A histidine in a surface loop marked the site on the target, a bacterial MaoC family dehydratase. Beside it lay an alanine-rich helix and the edge of a sheet, and an 80-residue minibinder faced this surface with its own strands.

Target sequence: MTESSLGVKVGDRAEFEKAVSAEDIALFAQVTGDTNPLHHDADYAAKTRFGQCIAHGMLSAGFISAALGTKLAPSCCVVYLSQNLRFLRPVKIGDTIKAVAEVKGIEPEKRMATIETDCFNQNGEAVVKGEAVVLLDPVT

Starting binder: GRRLRAYALSSRRRQGHGLWEYYAIERAEDPSSPLRLFVLVSRGSRSLTLKPRYPPDADLDAIKRDAEAARDALAAELLR

Structure prediction before any mutation:
Amino acid sequence: MTESSLGVKVGDRAEFEKAVSAEDIALFAQVTGDTNPLHHDADYAAKTRFGQCIAHGMLSAGFISAALGTKLAPSCCVVYLSQNLRFLRPVKIGDTIKAVAEVKGIEPEKRMATIETDCFNQNGEAVVKGEAVVLLDPVT
Amino acid sequence: GRRLRAYALSSRRRQGHGLWEYYAIERAEDPSSPLRLFVLVSRGSRSLTLKPRYPPDADLDAIKRDAEAARDALAAELLR
């Protein structure tokens, strides 16, 4: 078992970027059951400190999973083992969020990687900071 | 990155029926992009959606009337 067989090395980066639509937020609320009116009810949200509807923090963080699962290690099944997250800024409807995954460490014998996982808005501001540990399970 | 602009949001719950009725009208900031209507109605684990598109210069009040008609039609289907 070697790093070359995993196809991933320290410093490797992957990205996933998407504009967060009102449709995305409504679908996330429906599929997860998180129908907190802050995210979809404009009259309710206007009365909060945010003044308008904002995306679920977990929706934006979900783009990390897209970067890990679809971009980082194409020769592997990437299996989440753990994820920590800090939510730093609200995400408004229409904001574009970029998830960035960067490999910080690899334990090739365990087929595990430690990955810095952050999200940024269109102004380059961090909205999520975090760290994932994943299993890299080759599919050949 | 591409941004979107929301022109209308509507969220409504109908007491006694367990319905959540939602629509949004959005467009990418590029003014040549189509206006997008998204309609979602759900009841418990069931949901129905419609996602029609309109010309970039379509009348927003006409789209809102379409949204309300679609919302009501989808709600009627879920209540059957």
């Amino acid at each position: 078992m070697t790093e070359s067989s995993l196809g991933v090395k320290v410093g490797d980066r992957a990205e996933f970027e998407k504009a967060v639509s009102a449709e995305d937020i409504a679908l996330f609320a429906q599929v997860t059951g998180d129908t907190n009116p802050l995210h979809h009810d404009a009259d309710y949200a206007a009365k909060t400190r945010f003044g308008q509807c904002i995306a679920h923090g977990m929706l934006s963080a979900g783009f990390i999973s897209a970067a890990l699962g679809t971009k980082l290690a194409p020769s592997c099944c990437v299996v989440y083992l753990s994820q920590n997250l800090r939510f730093l800024r609200p995400v408004k409807i229409g904001d574009t969020i970029k998830a960035v995954a960067e490999v910080k460490g690899i334990e090739p014998e365990k087929r595990m990687a430690t990955i810095e996982t952050d999200c940024f808005n269109q102004n380059g501001e961090a909205v999520v900071k975090g760290e994932a540990v994943v299993l890299l399970d080759p599919v050949t | 990155g591409r941004r979107l602009r929301a022109y209308a949001l509507s969220s409504r719950r109908r007491q006694g029926h367990g319905l959540w009725e939602y629509y949004a009208i959005e467009r990418a900031e590029d003014p040549s992009s189509p206006l997008r209507l998204f309609v979602l109605v759900s009841r418990g684990s069931r949901s129905l959606t419609l996602k029609p598109r309109y010309p970039p210069d379509a009348d927003l009040d006409a789209i809102k009337r379409d949204a309300e008609a679609a919302r009501d039609a989808l709600a009627a289907e879920l209540l059957r």

At the start, that histidine, His40, met binder Ser11, Trp20 and Tyr22. The binder's sheet covered the target helix from Ala22 to Gln30, and its N-terminal end reached target Ala19 and Gly94 to Thr96. All structures and outcomes here were predicted by a model, with no experimental check. Each variant was compared with the parent sequence, the best design at that point, and mutations always refer to the binder.

## Variant 1: G1I and Y22H

Binder Gly1 only grazed target Thr96, while Tyr22, on the binder's second strand, rested against target Ala26 and His40. With both replaced, the modelled interaction got much weaker. No reliable pose emerged. The smaller, more polar histidine may have covered Ala26 poorly, though its effect could not be separated from that of G1I.

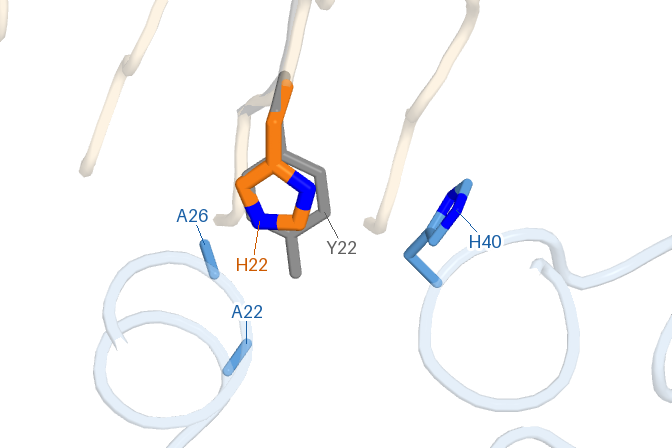
Y22H is shown with the old side chain in gray, the new one in orange, and target Ala22, Ala26 and His40 in blue. Dashes in these pictures mark polar contacts in a single prediction; the text counts only contacts that most of the models share.

## Variant 2: A6E and Y22Q

Ala6, on the binder's first strand, had brushed target Ile93, and it was changed along with the tyrosine over target Ala26 and His40. The result was a far weaker modelled interaction, and the binder could not be placed with confidence. Losing the aromatic ring was a plausible cause, as was putting a charge near the nonpolar Ile93.

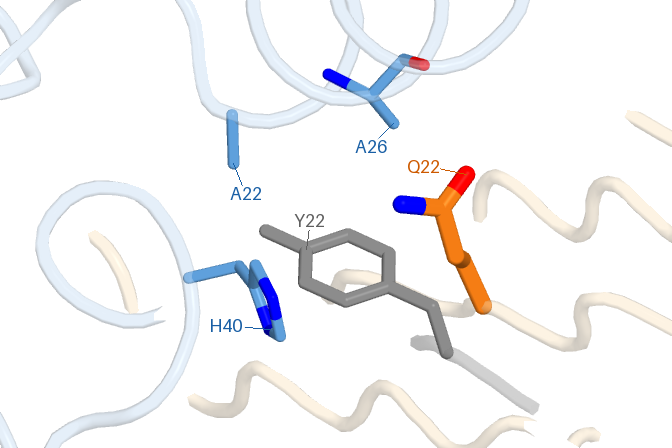
Y22Q is shown with target Ala22, Ala26 and His40.

## Variant 3: L40F

Binder Leu40, on the third strand, made only light contact with target Ala26 and Gln30. Phenylalanine there weakened the modelled interaction. The pose was too uncertain to give new contacts, but a rigid ring may have been hard to fit between sheet and helix.

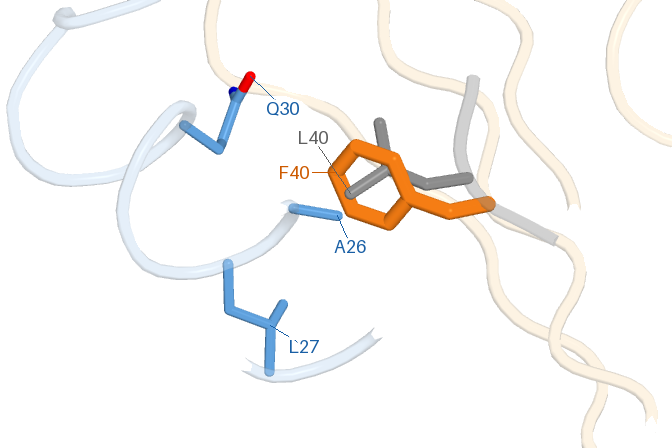
L40F is shown beside target Ala26, Leu27 and Gln30.

## Variant 4: L4Q and S47L

Binder Leu4, on the first strand, lay against target Ala19 and Ser21 and shared a backbone hydrogen bond with Gly94. Binder Ser47, on the fourth strand, touched target Gln30. The modelled interaction got weaker, with no dependable pose. Polar glutamine may have suited the Ala19 patch less than leucine did, but either mutation could have been responsible.

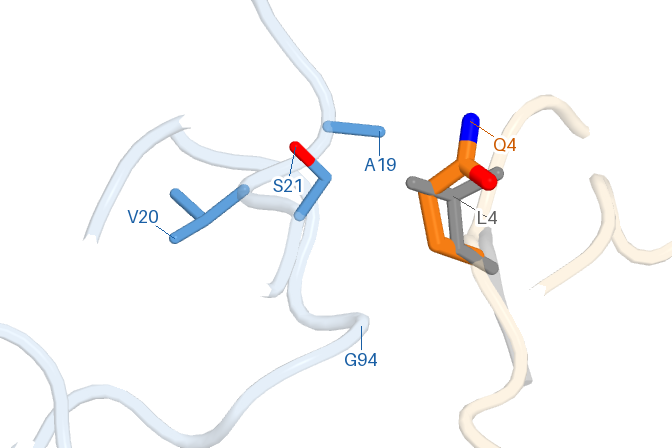
L4Q is shown with target Ala19, Val20, Ser21 and Gly94.

## Variant 5: R2P and L4W

The backbone of binder Arg2, in the N-terminal loop, hydrogen-bonded to target Thr96, and Leu4 covered target Ala19 and Ser21. Together the mutations made the modelled interaction stronger, and both entered the parent sequence.

Trp4 spread across target Ala19, Val20 and Ser21 without the backbone bond to Gly94, while Pro2 left Thr96 and just reached Ala19. Binder Arg3 and Ala6 settled against target Gly94 and Ile93, respectively, and binder Leu9 gained a backbone bond to target Ala42. Binder Ser11 lost its bond to His40 and its packing against Asp41. The broad indole probably covered the sheet edge better, although this pair alone could not assign the credit.

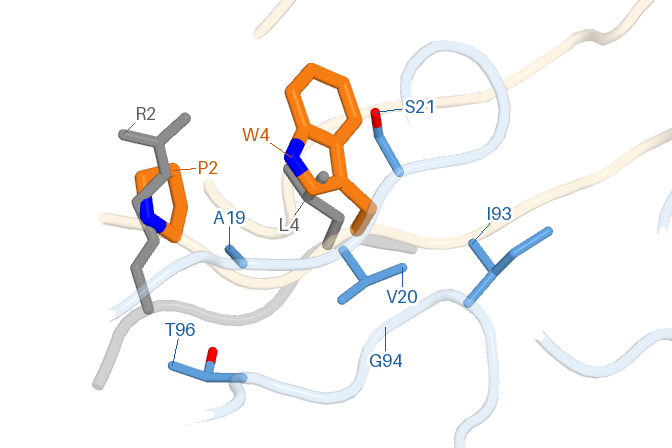
L4W and R2P are shown with target Ala19, Val20, Ser21, Ile93, Gly94 and Thr96.

## Variant 6: W20F and Y22T

On the binder's second strand, Trp20 contacted target Ala29, Thr35 and His40. Tyr22 touched target Ala26 and His40 and, in this parent sequence, hydrogen-bonded to the Ala22 backbone. Shrinking both left the modelled interaction much weaker.

Phe20 kept the tryptophan's partners, but Thr22 lost the hydrogen bond and scarcely reached Ala26 or His40. Bonds from binder Ser11 to target Asp41 and from binder Ser42 to target Gln30 also went. This pointed to threonine being too short, without clearing W20F.

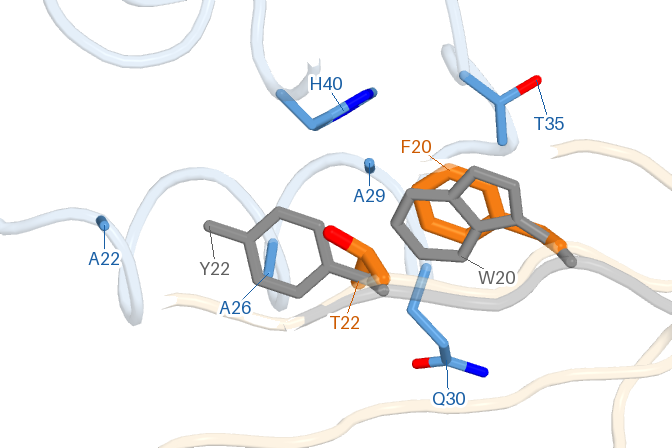
W20F and Y22T are shown with target Ala22, Ala26, Ala29, Gln30, Thr35 and His40.

## Variant 7: Y22R

Here the tyrosine facing target Ala22, Ala26 and His40 was changed alone. The modelled interaction weakened sharply, and no trustworthy pose remained. A flexible, charged chain was probably a poor substitute for a flat ring against alanine and histidine. A need for tyrosine's size and nonpolar face would also fit the histidine, glutamine and threonine variants.

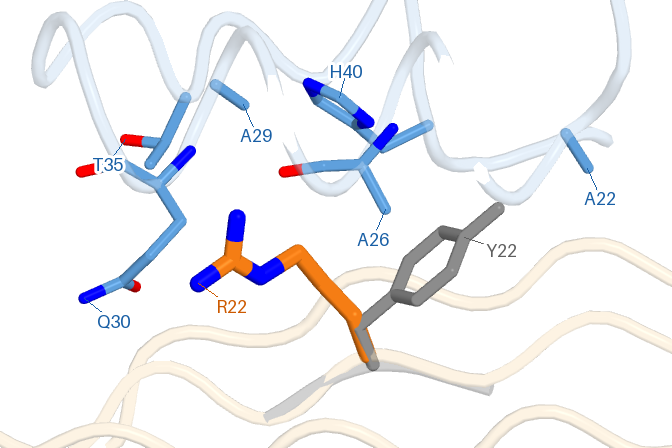
Y22R is laid onto the parent sequence's pose, with target Ala22, Ala26, Ala29, Gln30, Thr35 and His40.

## Variant 8: E26L

Binder Glu26, on the second strand, touched target Ser21 and Ala22 and hydrogen-bonded to the backbone of Ala22 and Glu23, close to the latter's negative charge. Leucine gave a much weaker modelled interaction and an unresolved placement. The first turn of a helix exposes backbone NH groups that a carboxylate can cap and leucine cannot. That cap seemed to outweigh any repulsion from Glu23.

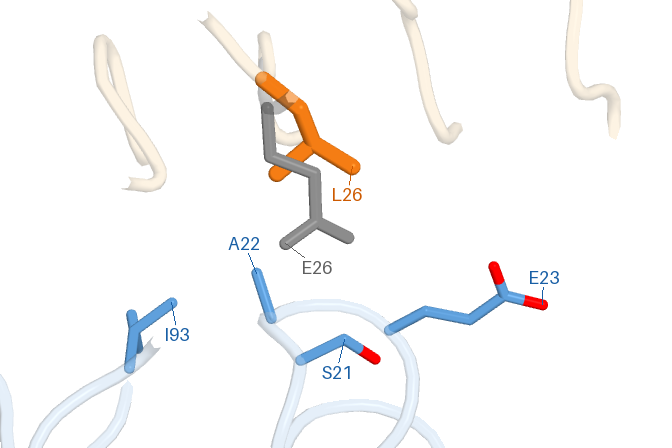
E26L is shown with target Ser21, Ala22, Glu23 and Ile93.

## Variant 9: L40M and K51I

Binder Leu40 now leaned on target Gln30, and Lys51, in a binder loop, formed a salt bridge with target Glu23. The modelled interaction became far weaker when both changed, and the model found no convincing arrangement. Isoleucine could not pair with the glutamate, a likely cost, though the flexible methionine may have contributed.

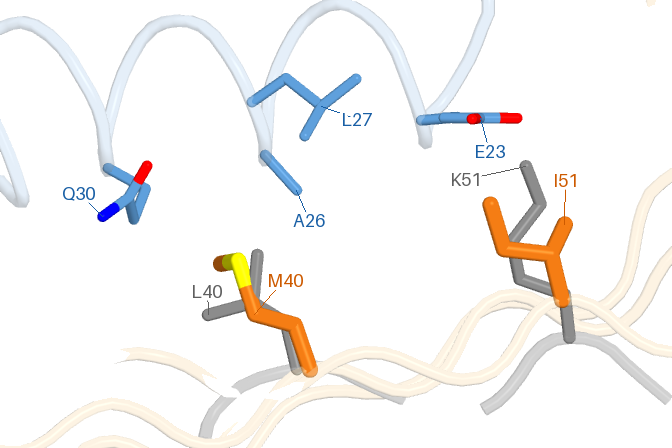
L40M and K51I are shown with target Glu23, Ala26, Leu27 and Gln30.

## Variant 10: L9M

Leu9, on the binder's first strand, sat against target Cys53 and Ile93, with its backbone bonded to that of Ala42. With methionine, the modelled interaction got weaker.

Met9 kept Cys53 and Ile93 and also reached target Ala22 and His40, but lost the backbone bond. Binder Ser11 traded a bond to Asp41 for one to His40, and binder Ser42 lost its bond to Gln30. The longer side chain may have nudged the sheet out of position despite touching more of the target.

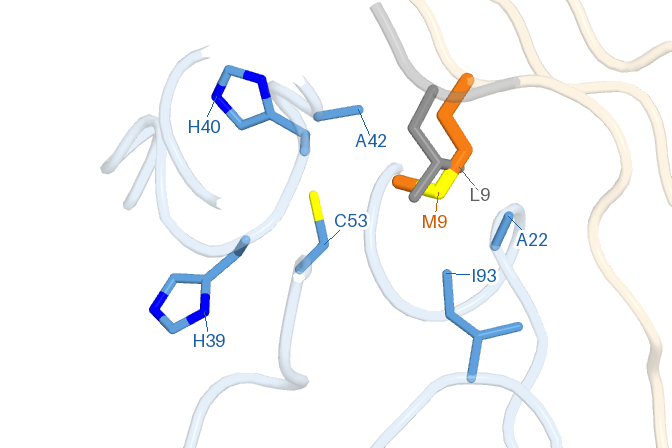
L9M is shown with target Ala22, His39, His40, Ala42, Cys53 and Ile93.

## Variant 11: W4L

Binder Trp4, lying over target Ala19, Val20 and Ser21, was returned to leucine while Pro2 stayed. A weaker modelled interaction followed. Leu4 missed Val20, binder Arg3 lost its hold on target Gly94, and binder Ala6 came away from Ile93, although Ser11 regained its bond to His40. This isolated a benefit of tryptophan, which perhaps also positioned the neighboring binder residues.

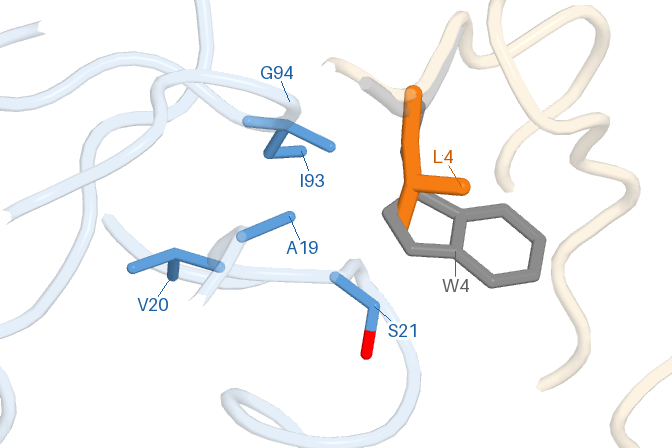
W4L is shown with target Ala19, Val20, Ser21, Ile93 and Gly94.

## Variant 12: K51R

The binder lysine paired with target Glu23 became arginine. The modelled interaction got stronger, and the mutation was carried forward.

Arg51 kept the salt bridge. Binder Arg3 gained one with target Asp95, and Ser11 bonded to target His40 and pressed against Asp41. In exchange, binder Leu9 lost its Ala42 bond and Cys53 contact, and Ala6 left Ile93. Arginine's longer reach and broad charged group may have allowed a better seating of the whole binder.

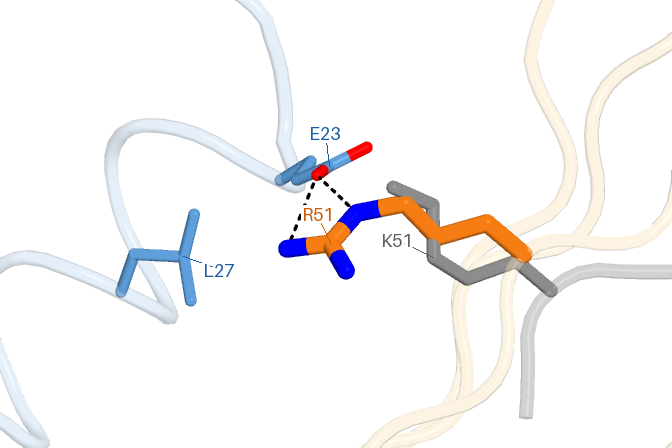
K51R is shown beside target Glu23 and Leu27.

## Variant 13: L9E and W20S

In the new parent sequence, Leu9 touched target Ile93, and Trp20 spanned target Ala26, Ala29, Gln30, Thr35 and His40. Making both polar greatly weakened the modelled interaction and left the pose in doubt. Serine probably left a gap between the target's helix and loop, while glutamate brought charge to a nonpolar contact. Their shares could not be separated.

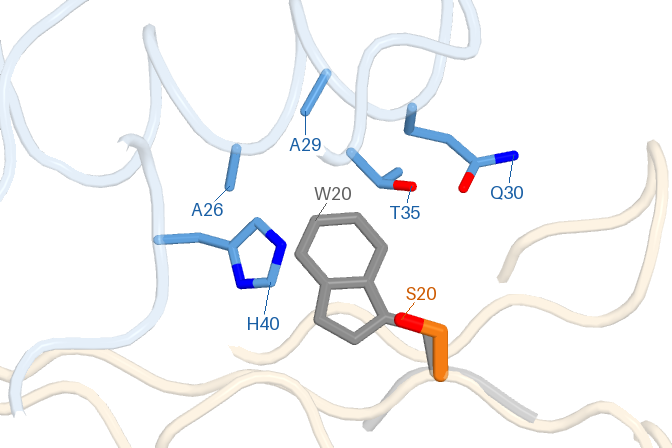
W20S is laid onto the parent sequence's pose, with target Ala26, Ala29, Gln30, Thr35 and His40.

## Variant 14: S47F

Binder Ser47 offered a small polar side chain to target Gln30, near the end of the helix. Phenylalanine strengthened the modelled interaction and joined the parent sequence. Phe47 still contacted Gln30, and the backbone of binder Gly44 gained a hydrogen bond to it, while binder Leu40 lost contact with Ala26. The ring may have steadied the glutamine's flat amide for hydrogen bonding.

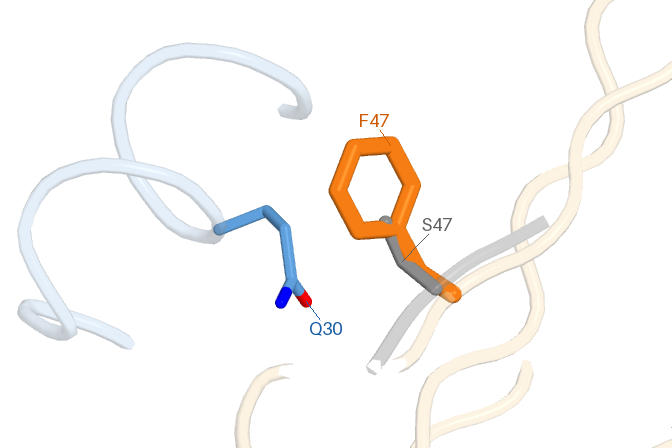
S47F is shown beside target Gln30.

## Variant 15: W4L and S42T

Binder Trp4 rested on target Ala19 and Ser21, and Ser42, on the binder's third strand, hydrogen-bonded to target Gln30. The modelled interaction came out much weaker.

Leu4 retained only Ser21, Thr42 hardly met Gln30, and binder Arg3 lost its contacts with target Gly94 and Asp95. The drop exceeded that for W4L alone, suggesting that threonine's extra methyl group added a cost, although the parent sequence had also changed in between.

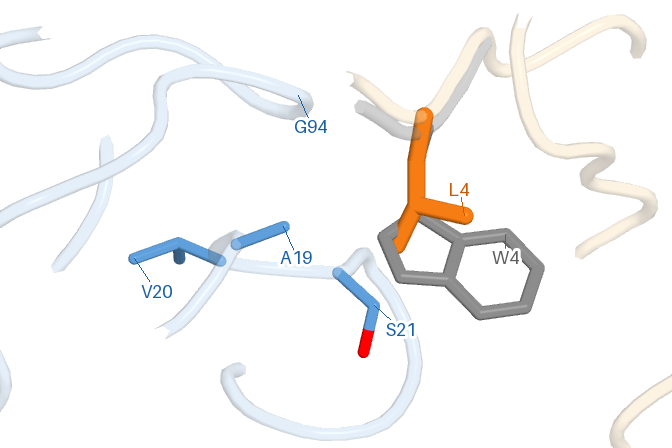
W4L is shown with target Ala19, Val20, Ser21 and Gly94.

## Variant 16: W4Y

The binder tryptophan over target Ala19 and Ser21 was exchanged for another aromatic residue. This made the modelled interaction far weaker. Tyr4 touched the same residues, and binder Glu26 was no longer close to the like charge of target Glu23, so the contacts did not explain the loss. An aromatic ring alone was apparently not enough.

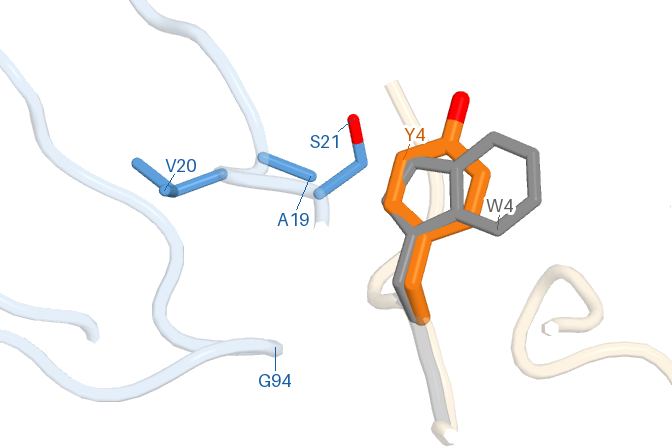
W4Y is shown with target Ala19, Val20, Ser21 and Gly94.

## Variant 17: S11H

Ser11, on the binder's first strand, was tucked against target His40 and Asp41 and hydrogen-bonded to His40. With histidine in its place, the modelled interaction got much weaker. His11 touched both but bonded to Asp41 instead. Binder Arg13 lost its bond to target Thr35, and Trp20 came off target Ala26 and Ala29. The larger side chain probably propped the sheet away from the target.

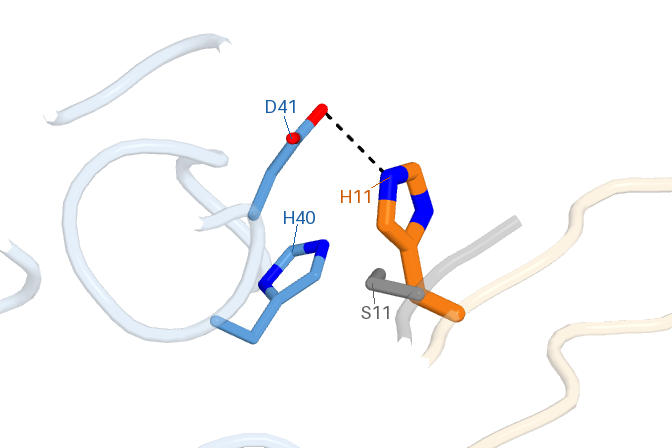
S11H is shown with target His40 and Asp41.

## The resulting design

Variant 14 was the best overall. It carried R2P, L4W, S47F and K51R, and its modelled interaction was much stronger than that of the start, with a confidently predicted interface.

Final binder: GPRWRAYALSSRRRQGHGLWEYYAIERAEDPSSPLRLFVLVSRGSRFLTLRPRYPPDADLDAIKRDAEAARDALAAELLR

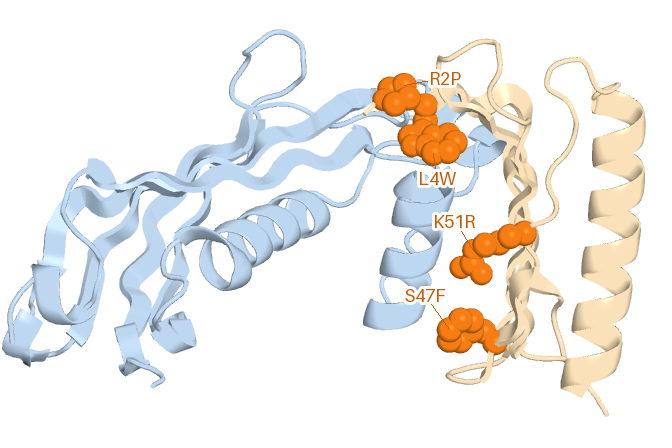
The whole final complex is shown with the target in pale blue, the binder in pale orange, and side chains that differ from the start as orange spheres.

## What the predictions favored

The predictions favored large aromatic side chains over the target's small residues: binder Trp20 and Tyr22 between the helix alanines and His40, and Trp4 over Ala19 and Ser21. Single mutations supported Tyr22 and Trp4, whereas Trp20 was only changed in pairs. Binder Phe47 suited target Gln30, alongside Leu40 and a hydrogen bond from Ser42, and binder Leu9 suited target Ile93.

Polar groups were favored where they had specific partners. Binder Glu26 capped the target helix, Arg51 paired with target Glu23, and the small Ser11 bonded to target His40. Binder Arg3 and Arg13 engaged target Asp95 and Thr35, respectively, and Phe38 lay along the helix, but none of these was varied.

The predictions argued against replacing the ring at binder position 22 with smaller or charged side chains, removing the helix cap, and probably removing the charge at 51. They also disfavored extra bulk at 11 and 40, and even conservative swaps such as methionine at 9 or tyrosine at 4.